The target was a sugar ABC transporter ATPase from Burkholderiaceae.

Target sequence: MKRFLLLLPAALLAACGSAPSSDSAASGSAPMIYVSSARPAHAIANCLDSRLSGTEQSQHNGVTDITVGSRSYFVTLTPSGGGSVVKVVRGTGSEPAEEAMRFAIARCVI

Starting nanobody, numbered sequentially along the chain: QVQLVESGGGSVQPGESLRLSCQASGRISDFAVMAWYRQAPGKQRELVARIYSDGETDYGDSAWGRFTISRDNTRNTVYLQMTSLNVEDTAVYYCNGFTLGDSEEYPGEDYWGRGTQVTVSS

Predicted starting complex, target first:
């Protein structure tokens, strides 16, 4: 399985400015939520931690990452204009249910 | 494109009741949150009530105890039942819907109706 080695020089350089669909490739699915909030990232993160079980948070380069459940959802909070951009990608776990995740996000971004 | 259309506004006397309706048009869309806001002349727009898709509600201070928000998901319609109206409730009432989005191309957005006038006067 070596055929992907030779695609790097030219074709992949056309996408070298940003990782091609790495968000989807990393999780195996497209984002399920993408929304801007006027709330700062720490307020959203605290709200999600209080409403969801099994959260783990980390921060690097000003971005807050939250893993929900046993790798069921991956949340990224990116500061933007005094507020935050909230992105959620599905993981491999099954809990909480997607609808419960949507409720938690909606309550925490408003 | 989704549109929100308010109805049920009008002129009433103090102590009377009104029910406002807001119906989404177009294709079925899942609003994560629907709300009523109001704006009186010379004042800033203020929250009246919110309802989340799981049925939880929030009320602004001016609505506490007198107004009830409800949602009919099968009709994509939200209601505001207003009771014990007084002159301070005179305002344009706006329906608002909020989506979570699913991409940079289709992000979460606020949608606003054009408003319906409520006038309370004796």
């Amino acid at each position: 399985m070596k055929r992907f080695l030779l695609l790097l020089p030219a074709a992949l350089l056309a996408a070298c400015g940003s990782a091609p669909s790495s968000d989807s490739a990393a999780s195996g699915s497209a984002p399920m939520i993408y929304v801007s909030s006027a709330r700062p990232a720490h307020a959203i993160a605290n709200c999600l931690d209080s409403r969801l079980s099994g959260t783990e948070q980390s921060q690097h380069n000003g971005v807050t990452d939250i893993t929900v459940g046993s790798r069921s959802y991956f949340v990224t909070l990116t500061p933007s204009g005094g507020g935050s951009v909230v992105k959620v990608v599905r993981g491999t776990g099954s809990e909480p249910a997607e609808e419960a995740m949507r409720f938690a996000i909606a309550r925490c971004v408003i | 494109q989704v549109q929100l259309v308010e109805s049920g506004g009008g002129s009433v006397q103090p102590g009377e009741s009104l029910r406002l309706s807001c119906q989404a048009s177009g294709r079925i869309s899942d609003f994560a949150v629907m709300a009523w806001y109001r704006q009186a002349p010379g004042k800033q727009r203020e929250l009246v009530a919110r309802i989340y898709s799981d049925g939880e509600t929030d009320y602004g201070d001016s609505a506490w105890g007198r107004f009830t928000i409800s949602r009919d998901n099968t009709r994509n319609t939200v209601y505001l039942q207003m009771t014990s109206l007084n002159v301070e409730d005179t305002a344009v009432y706006y329906c608002n819907g909020f989506t979570l989005g699913d991409s940079e191309e289709y992000p979460g957005e606020d949608y606003w109706g054009r408003g319906t006038q409520v006038t309370v006067s004796s």

All structures and outcomes were computed rather than measured, with each mutation's effect inferred from how a model judged the predicted interface.

## Asp102Arg and Pro107Leu

In the binder's CDR3, Asp102 grazed target residues Pro31 to Tyr34, and Pro107 packed against Tyr34. When Asp102Arg and Pro107Leu were introduced, the predicted complex was much weaker, so the starting design remained the incumbent. Leu107 still packed against target Tyr34, but the new arginine lay near the target's own Arg102. Charge repulsion was a plausible cause, although losing the rigid proline may also have mattered.

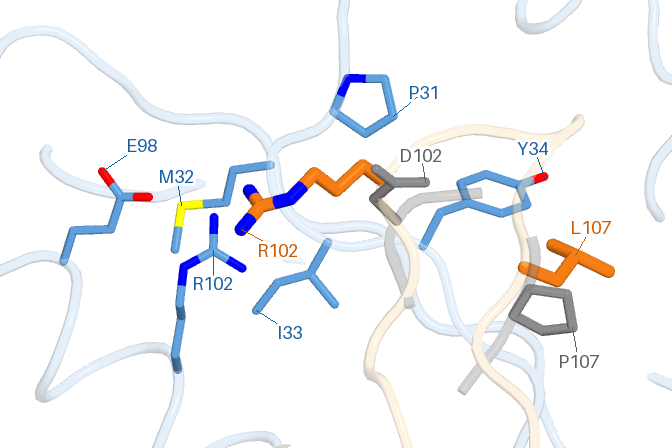
Asp102Arg and Pro107Leu near target Pro31 to Tyr34 and Arg102, with old side chains gray, new ones orange and target residues blue. Dashes in these pictures mark polar contacts in a single prediction; the text goes by what most predictions agree on, which may be fewer bonds.

## Tyr52Gln and Gly108Arg

Tyr52 in CDR2 rested on the target's helical Ala106 and Arg107, while Gly108 in CDR3 formed a backbone hydrogen bond with target Tyr34. Tyr52Gln with Gly108Arg gave a far looser predicted binder than the incumbent. The model could not place this variant reliably. A long side chain replacing glycine may have obstructed the close approach of the two backbones.

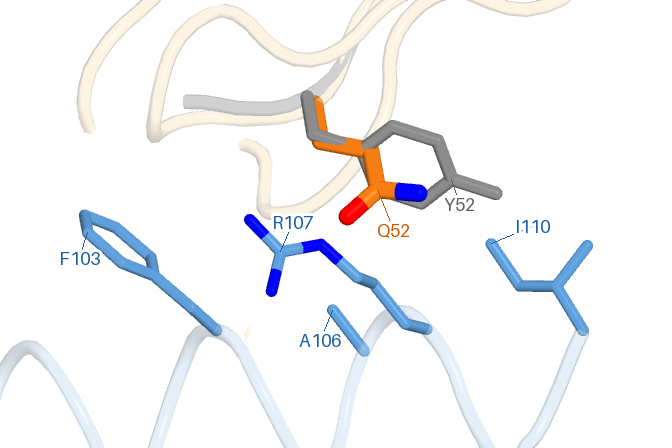
Tyr52Gln laid onto the earlier design's pose, beside target Phe103, Ala106, Arg107 and Ile110.

## Phe98Leu and Glu109Gln

In CDR3, Phe98 packed against target Val35, Val109 and Ile110, whereas Glu109 had no stable contact. Phe98Leu with Glu109Gln appeared to help predicted binding, and this variant became the incumbent. Leu98 packed only against target Ile110, and Gln109 still lacked a stable contact. Binder Leu100 lost its packing on target Ala106, and binder Gly101 lost its backbone bond to target Tyr34. These thinner contacts did not explain the gain.

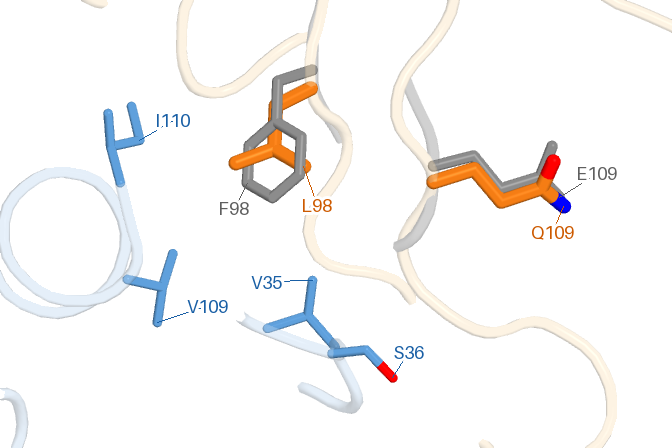
Phe98Leu and Glu109Gln beside target Val35, Ser36, Val109 and Ile110.

## Leu100Phe and Asp102Ala

Leu100 in CDR3 packed against target Ile33, Arg102 and Ile105 and bonded to the Tyr34 backbone; binder Asp102 touched the target only lightly. With Leu100Phe and Asp102Ala, binding dropped in the model. Phe100 additionally reached target Val35 and Ala106 but lost the backbone bond, and binder Glu104 lost its hydrogen bond to Tyr34. Ala102 remained peripheral. The wider packing may have come at the expense of the loop's alignment with the target strand.

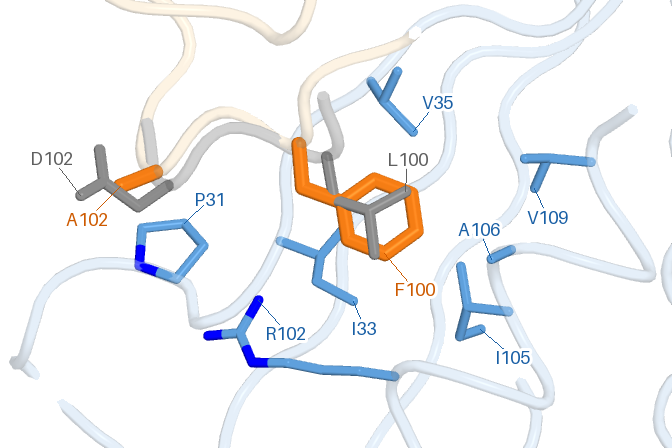
Leu100Phe and Asp102Ala among target Pro31, Ile33, Val35, Arg102, Ile105 and Ala106.

## Leu98Phe and Gly108Trp

Binder Leu98 contacted target Ile110, and Gly108 paired with the backbone of target Tyr34. According to the prediction, Leu98Phe with Gly108Trp made the binder far worse at holding the target. No dependable pose emerged. Because phenylalanine at position 98 had been accommodated in the starting design, suspicion fell mainly on the tryptophan, which probably could not fit where glycine had met the strand.

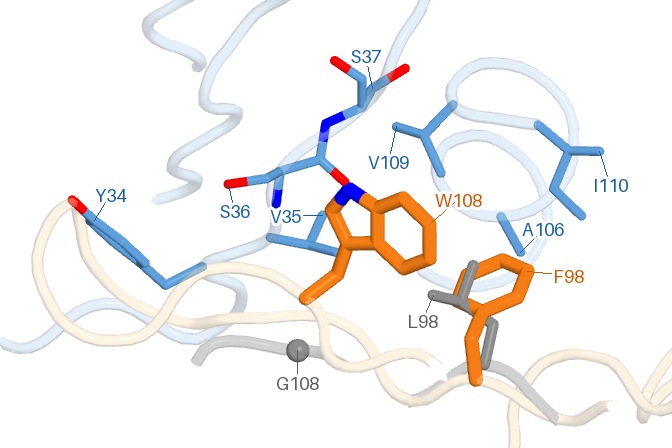
Leu98Phe and Gly108Trp laid onto the earlier design's pose, near target Tyr34 to Ser37, Val109 and Ile110.

## Tyr52His and Gly108Tyr

In the incumbent, Tyr52 lay against target Arg107, and Gly108 held its backbone bond to target Tyr34. Tyr52His with Gly108Tyr greatly weakened predicted binding. The pose was again uncertain. Arginine, tryptophan and tyrosine at binder position 108 had all accompanied this result, suggesting that the site had no room for bulk, although none was tested alone.

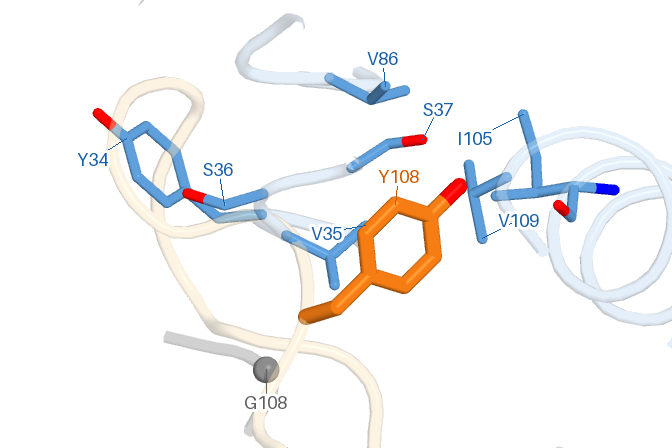
Gly108Tyr laid onto the earlier design's pose, near target Tyr34 to Ser37, Ile105 and Val109.

## Asp102Phe and Glu104Gly

Binder Asp102 skimmed target Pro31 to Tyr34, while Glu104, also in CDR3, both packed against Tyr34 and hydrogen-bonded to it. When Asp102Phe and Glu104Gly were introduced, the modelled complex was weaker. Phe102 found no substantial packing, Gly104 only brushed target Tyr34, and binder Glu56 stopped packing against target Arg107. The pair had apparently surrendered a useful side chain without gaining a replacement contact.

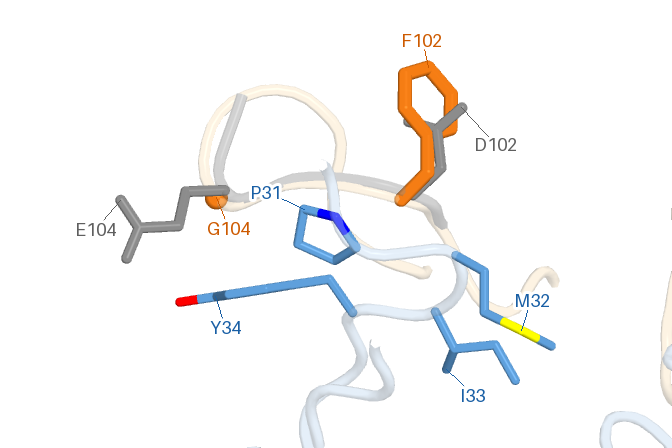
Asp102Phe and Glu104Gly beside target Pro31, Met32, Ile33 and Tyr34.

## Tyr52Arg and Asp102Pro

Binder Tyr52 leaned on target Arg107, and Asp102 sat loosely beside target Pro31 to Tyr34. Combining Tyr52Arg with Asp102Pro produced a much looser predicted binder than the incumbent. Arg52 packed against target Phe103 instead, and Pro102 made only glancing contact. Binder Leu98 and Leu100 reached target Ala106 and Gly101 regained its backbone bond, but Glu56 lost its packing on target Arg107 and Glu104 its bond to Tyr34. A positive charge near target Arg107, or a proline constraining the loop, may have outweighed the gains.

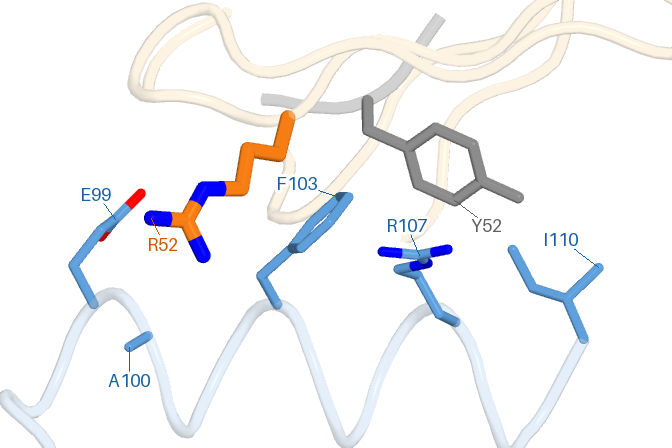
Tyr52Arg near target Glu99, Phe103, Arg107 and Ile110.

## Arg50Ser and Tyr52Phe

In CDR2, Arg50 packed against target Ile110 and Tyr52 against target Arg107. Arg50Ser with Tyr52Phe seemed neutral for predicted binding, and the incumbent was kept. Ser50 scarcely reached Ile110, while Phe52 covered target Ala106, Arg107 and Ile110. The ring may have compensated for the shortened neighbor, and the tyrosine hydroxyl appeared dispensable in this setting.

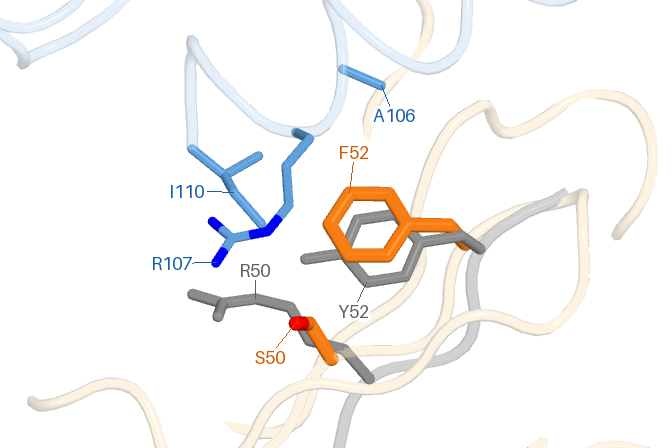
Arg50Ser and Tyr52Phe beside target Ala106, Arg107 and Ile110.

## Leu100Trp and Gly101Tyr

Binder Leu100 sat against target Ile33, Arg102 and Ile105, with its backbone bonded to Tyr34; Gly101 lightly touched target Met32 to Tyr34. With Leu100Trp and Gly101Tyr, modelled binding fell sharply. The variant could not be positioned with confidence. Two adjacent large rings probably crowded the stretch of CDR3 that ran along the target strand.

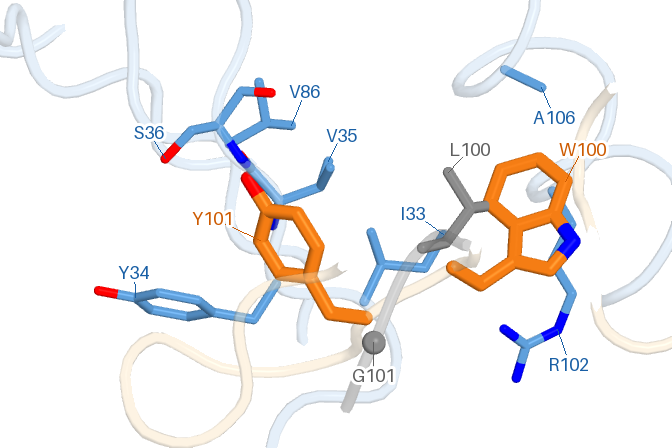
Leu100Trp and Gly101Tyr laid onto the earlier design's pose, near target Ile33 to Ser36, Arg102 and Ala106.

## Val33Ser and Asp110Ile

Val33 in CDR1 packed against target Ile110, whereas Asp110 in CDR3 had no lasting contact. According to the prediction, Val33Ser with Asp110Ile made the binder better at holding the target, and this variant became the incumbent.

Ser33 made no steady contact, and the binder's new Ile110 only grazed the target's Ile110. Elsewhere, binder Leu98 gained packing on target Ala106 and Val109, and Gly101 recovered its backbone bond to Tyr34, although Glu56 lost packing on target Arg107. The benefit may therefore have been indirect, through better seating of CDR3, and could not be assigned to either mutation alone.

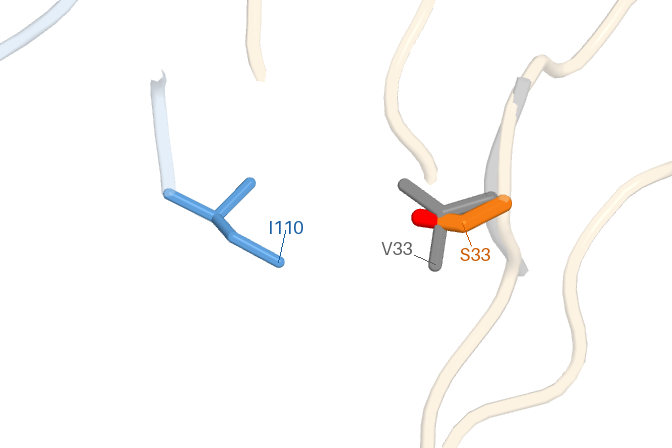
Val33Ser beside target Ile110.

## Leu100Val and Ser103Ile

Binder Leu100 now packed against target Ile33, Arg102 and Ala106 and kept its backbone bond to Tyr34, which Ser103 in CDR3 merely brushed. Leu100Val with Ser103Ile severely weakened predicted binding, and no reliable pose was found. Both larger and smaller replacements for Leu100 had now fared poorly, suggesting a close fit to leucine's shape, though a second mutation accompanied each.

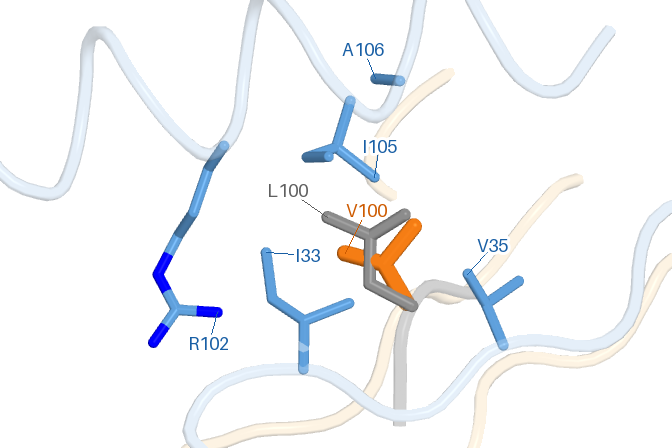
Leu100Val laid onto the earlier design's pose, among target Ile33, Val35, Arg102, Ile105 and Ala106.

## Arg50Ala and Tyr52Ser

Binder Arg50 rested on target Ile110, and Tyr52 on target Ala106 and Arg107. When Arg50Ala and Tyr52Ser were introduced, the predicted complex was about as tight as the incumbent, which was retained.

The pose shifted, however. Binder Ala50, Ser52 and Ser33 met target Phe103, Ala50 also touched Arg107, and framework Tyr37 bonded to target Arg107 and packed against Ile110. Binder Asp54 left Phe103, Glu56 lost its salt bridge to Arg107, and Gly101 lost its backbone bond. The smaller side chains seemingly allowed a different arrangement of similar quality.

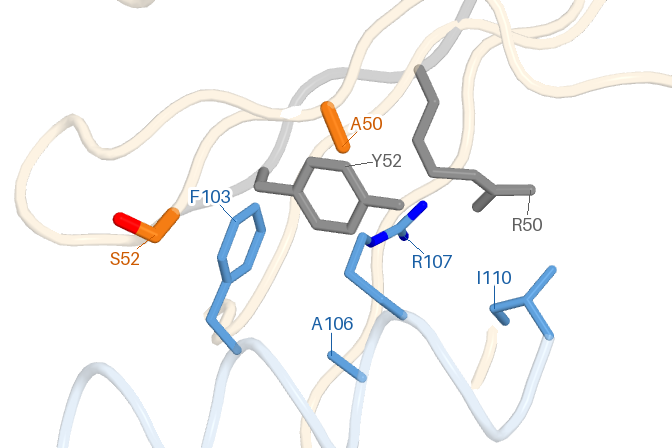
Arg50Ala and Tyr52Ser near target Phe103, Ala106, Arg107 and Ile110.

## Asp58Lys and Tyr106Ser

Neither Asp58 in CDR2 nor Tyr106 in CDR3 touched the target consistently. Asp58Lys with Tyr106Ser yielded about as tight a predicted binder as the incumbent and was not carried forward. Neither new residue made a steady contact, although binder Leu98 added packing on target Ile110. Both positions probably tolerated change because they lay outside the contact surface.

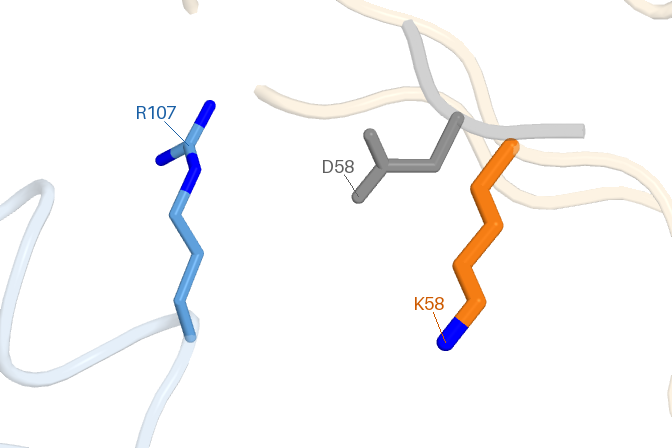
Asp58Lys with target Arg107.

## Arg50Thr and Glu104Ser

Binder Arg50 packed against target Ile110, and Glu104 against target Tyr34. Arg50Thr with Glu104Ser appeared to hurt predicted binding badly. Thr50 had no stable contact, while binder Tyr37 reached target Ile110. Ser104 still packed against Tyr34, but binder Gly108 lost a backbone bond to target Ser36. Since other small residues had been tolerated at position 50, albeit alongside changes at 52, shortening Glu104 and loosening the strand pairing seemed the likelier cause.

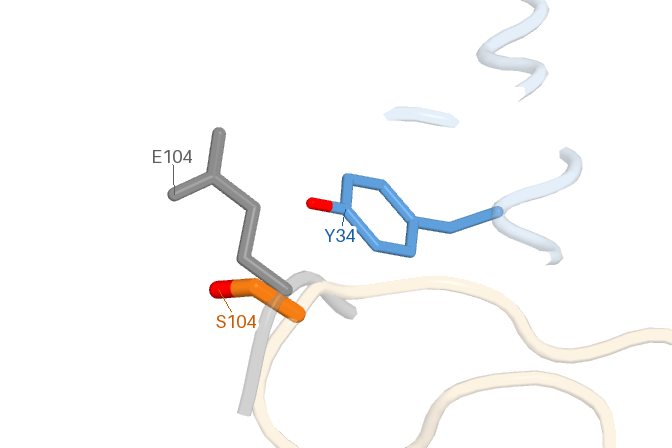
Glu104Ser beside target Tyr34.

## Pro107Arg and Gln109Glu

Binder Pro107 packed against target Tyr34, and Gln109 lightly touched target Val35 and Ser36. With Pro107Arg and Gln109Glu, binding held roughly steady in the model, and the incumbent stayed. The binder's new arginine packed against Tyr34 and Val35 and hydrogen-bonded to Ser36, while Glu109 remained marginal. Proline was thus replaceable here. Tolerance of the restored glutamate hinted that Phe98Leu had driven the earlier gain, though the arginine could have masked a loss.

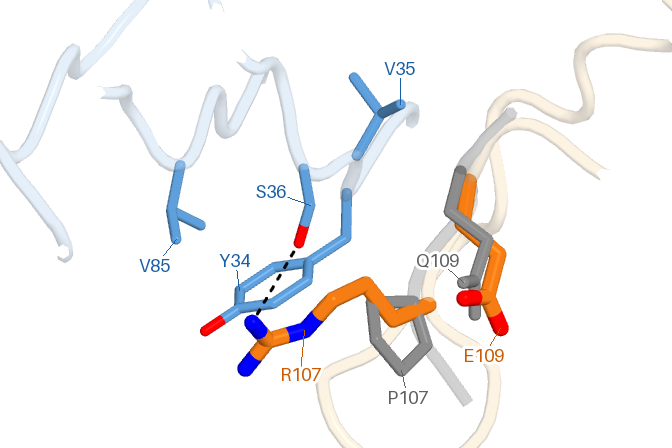
Pro107Arg and Gln109Glu beside target Tyr34, Val35 and Ser36.

## What the predictions favored

The best design carried Val33Ser, Phe98Leu, Glu109Gln and Asp110Ile. It had a confidently modelled interface and was predicted to bind far better than the starting nanobody.

Final sequence: QVQLVESGGGSVQPGESLRLSCQASGRISDFASMAWYRQAPGKQRELVARIYSDGETDYGDSAWGRFTISRDNTRNTVYLQMTSLNVEDTAVYYCNGLTLGDSEEYPGQIYWGRGTQVTVSS

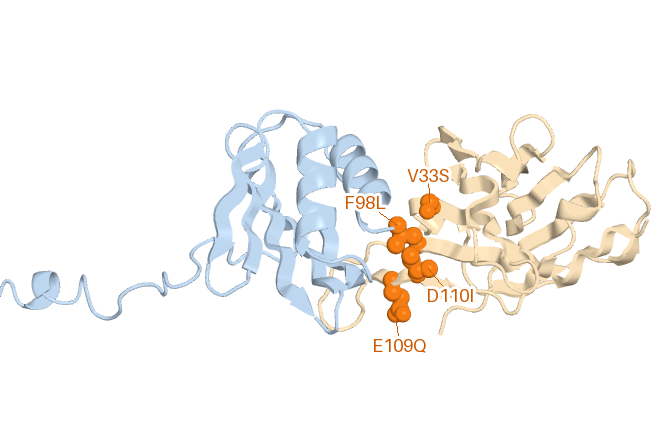
The whole final complex, with the target pale blue, the binder pale orange and side chains differing from the start as orange spheres.

The predictions favored a CDR3 that paired with the target's strand, with binder Leu100, Gly101 and Gly108 bonding to the Tyr34 backbone and Gly108 also to Ser36. Binder Leu100 packed against target Ile33, Arg102 and Ala106, Leu98 against Ala106 and Val109, and Glu104 and Pro107 against Tyr34. CDR2 covered the helix more adaptably: binder Arg50 met target Ile110, Tyr52 met Ala106 and Arg107, Asp54 met Phe103, and Glu56 formed a salt bridge with Arg107.

Although mutations were always tested in pairs, the predictions pointed toward leucine at binder positions 98 and 100, glycine at 101 and 108, and acidic residues at 102 and 104, with serine at 33 and isoleucine at 110 favored together. They argued against bulk where the backbones met, resizing Leu100, shortening Glu104, and adding positive charge at binder positions 52 or 102, near the target's arginines.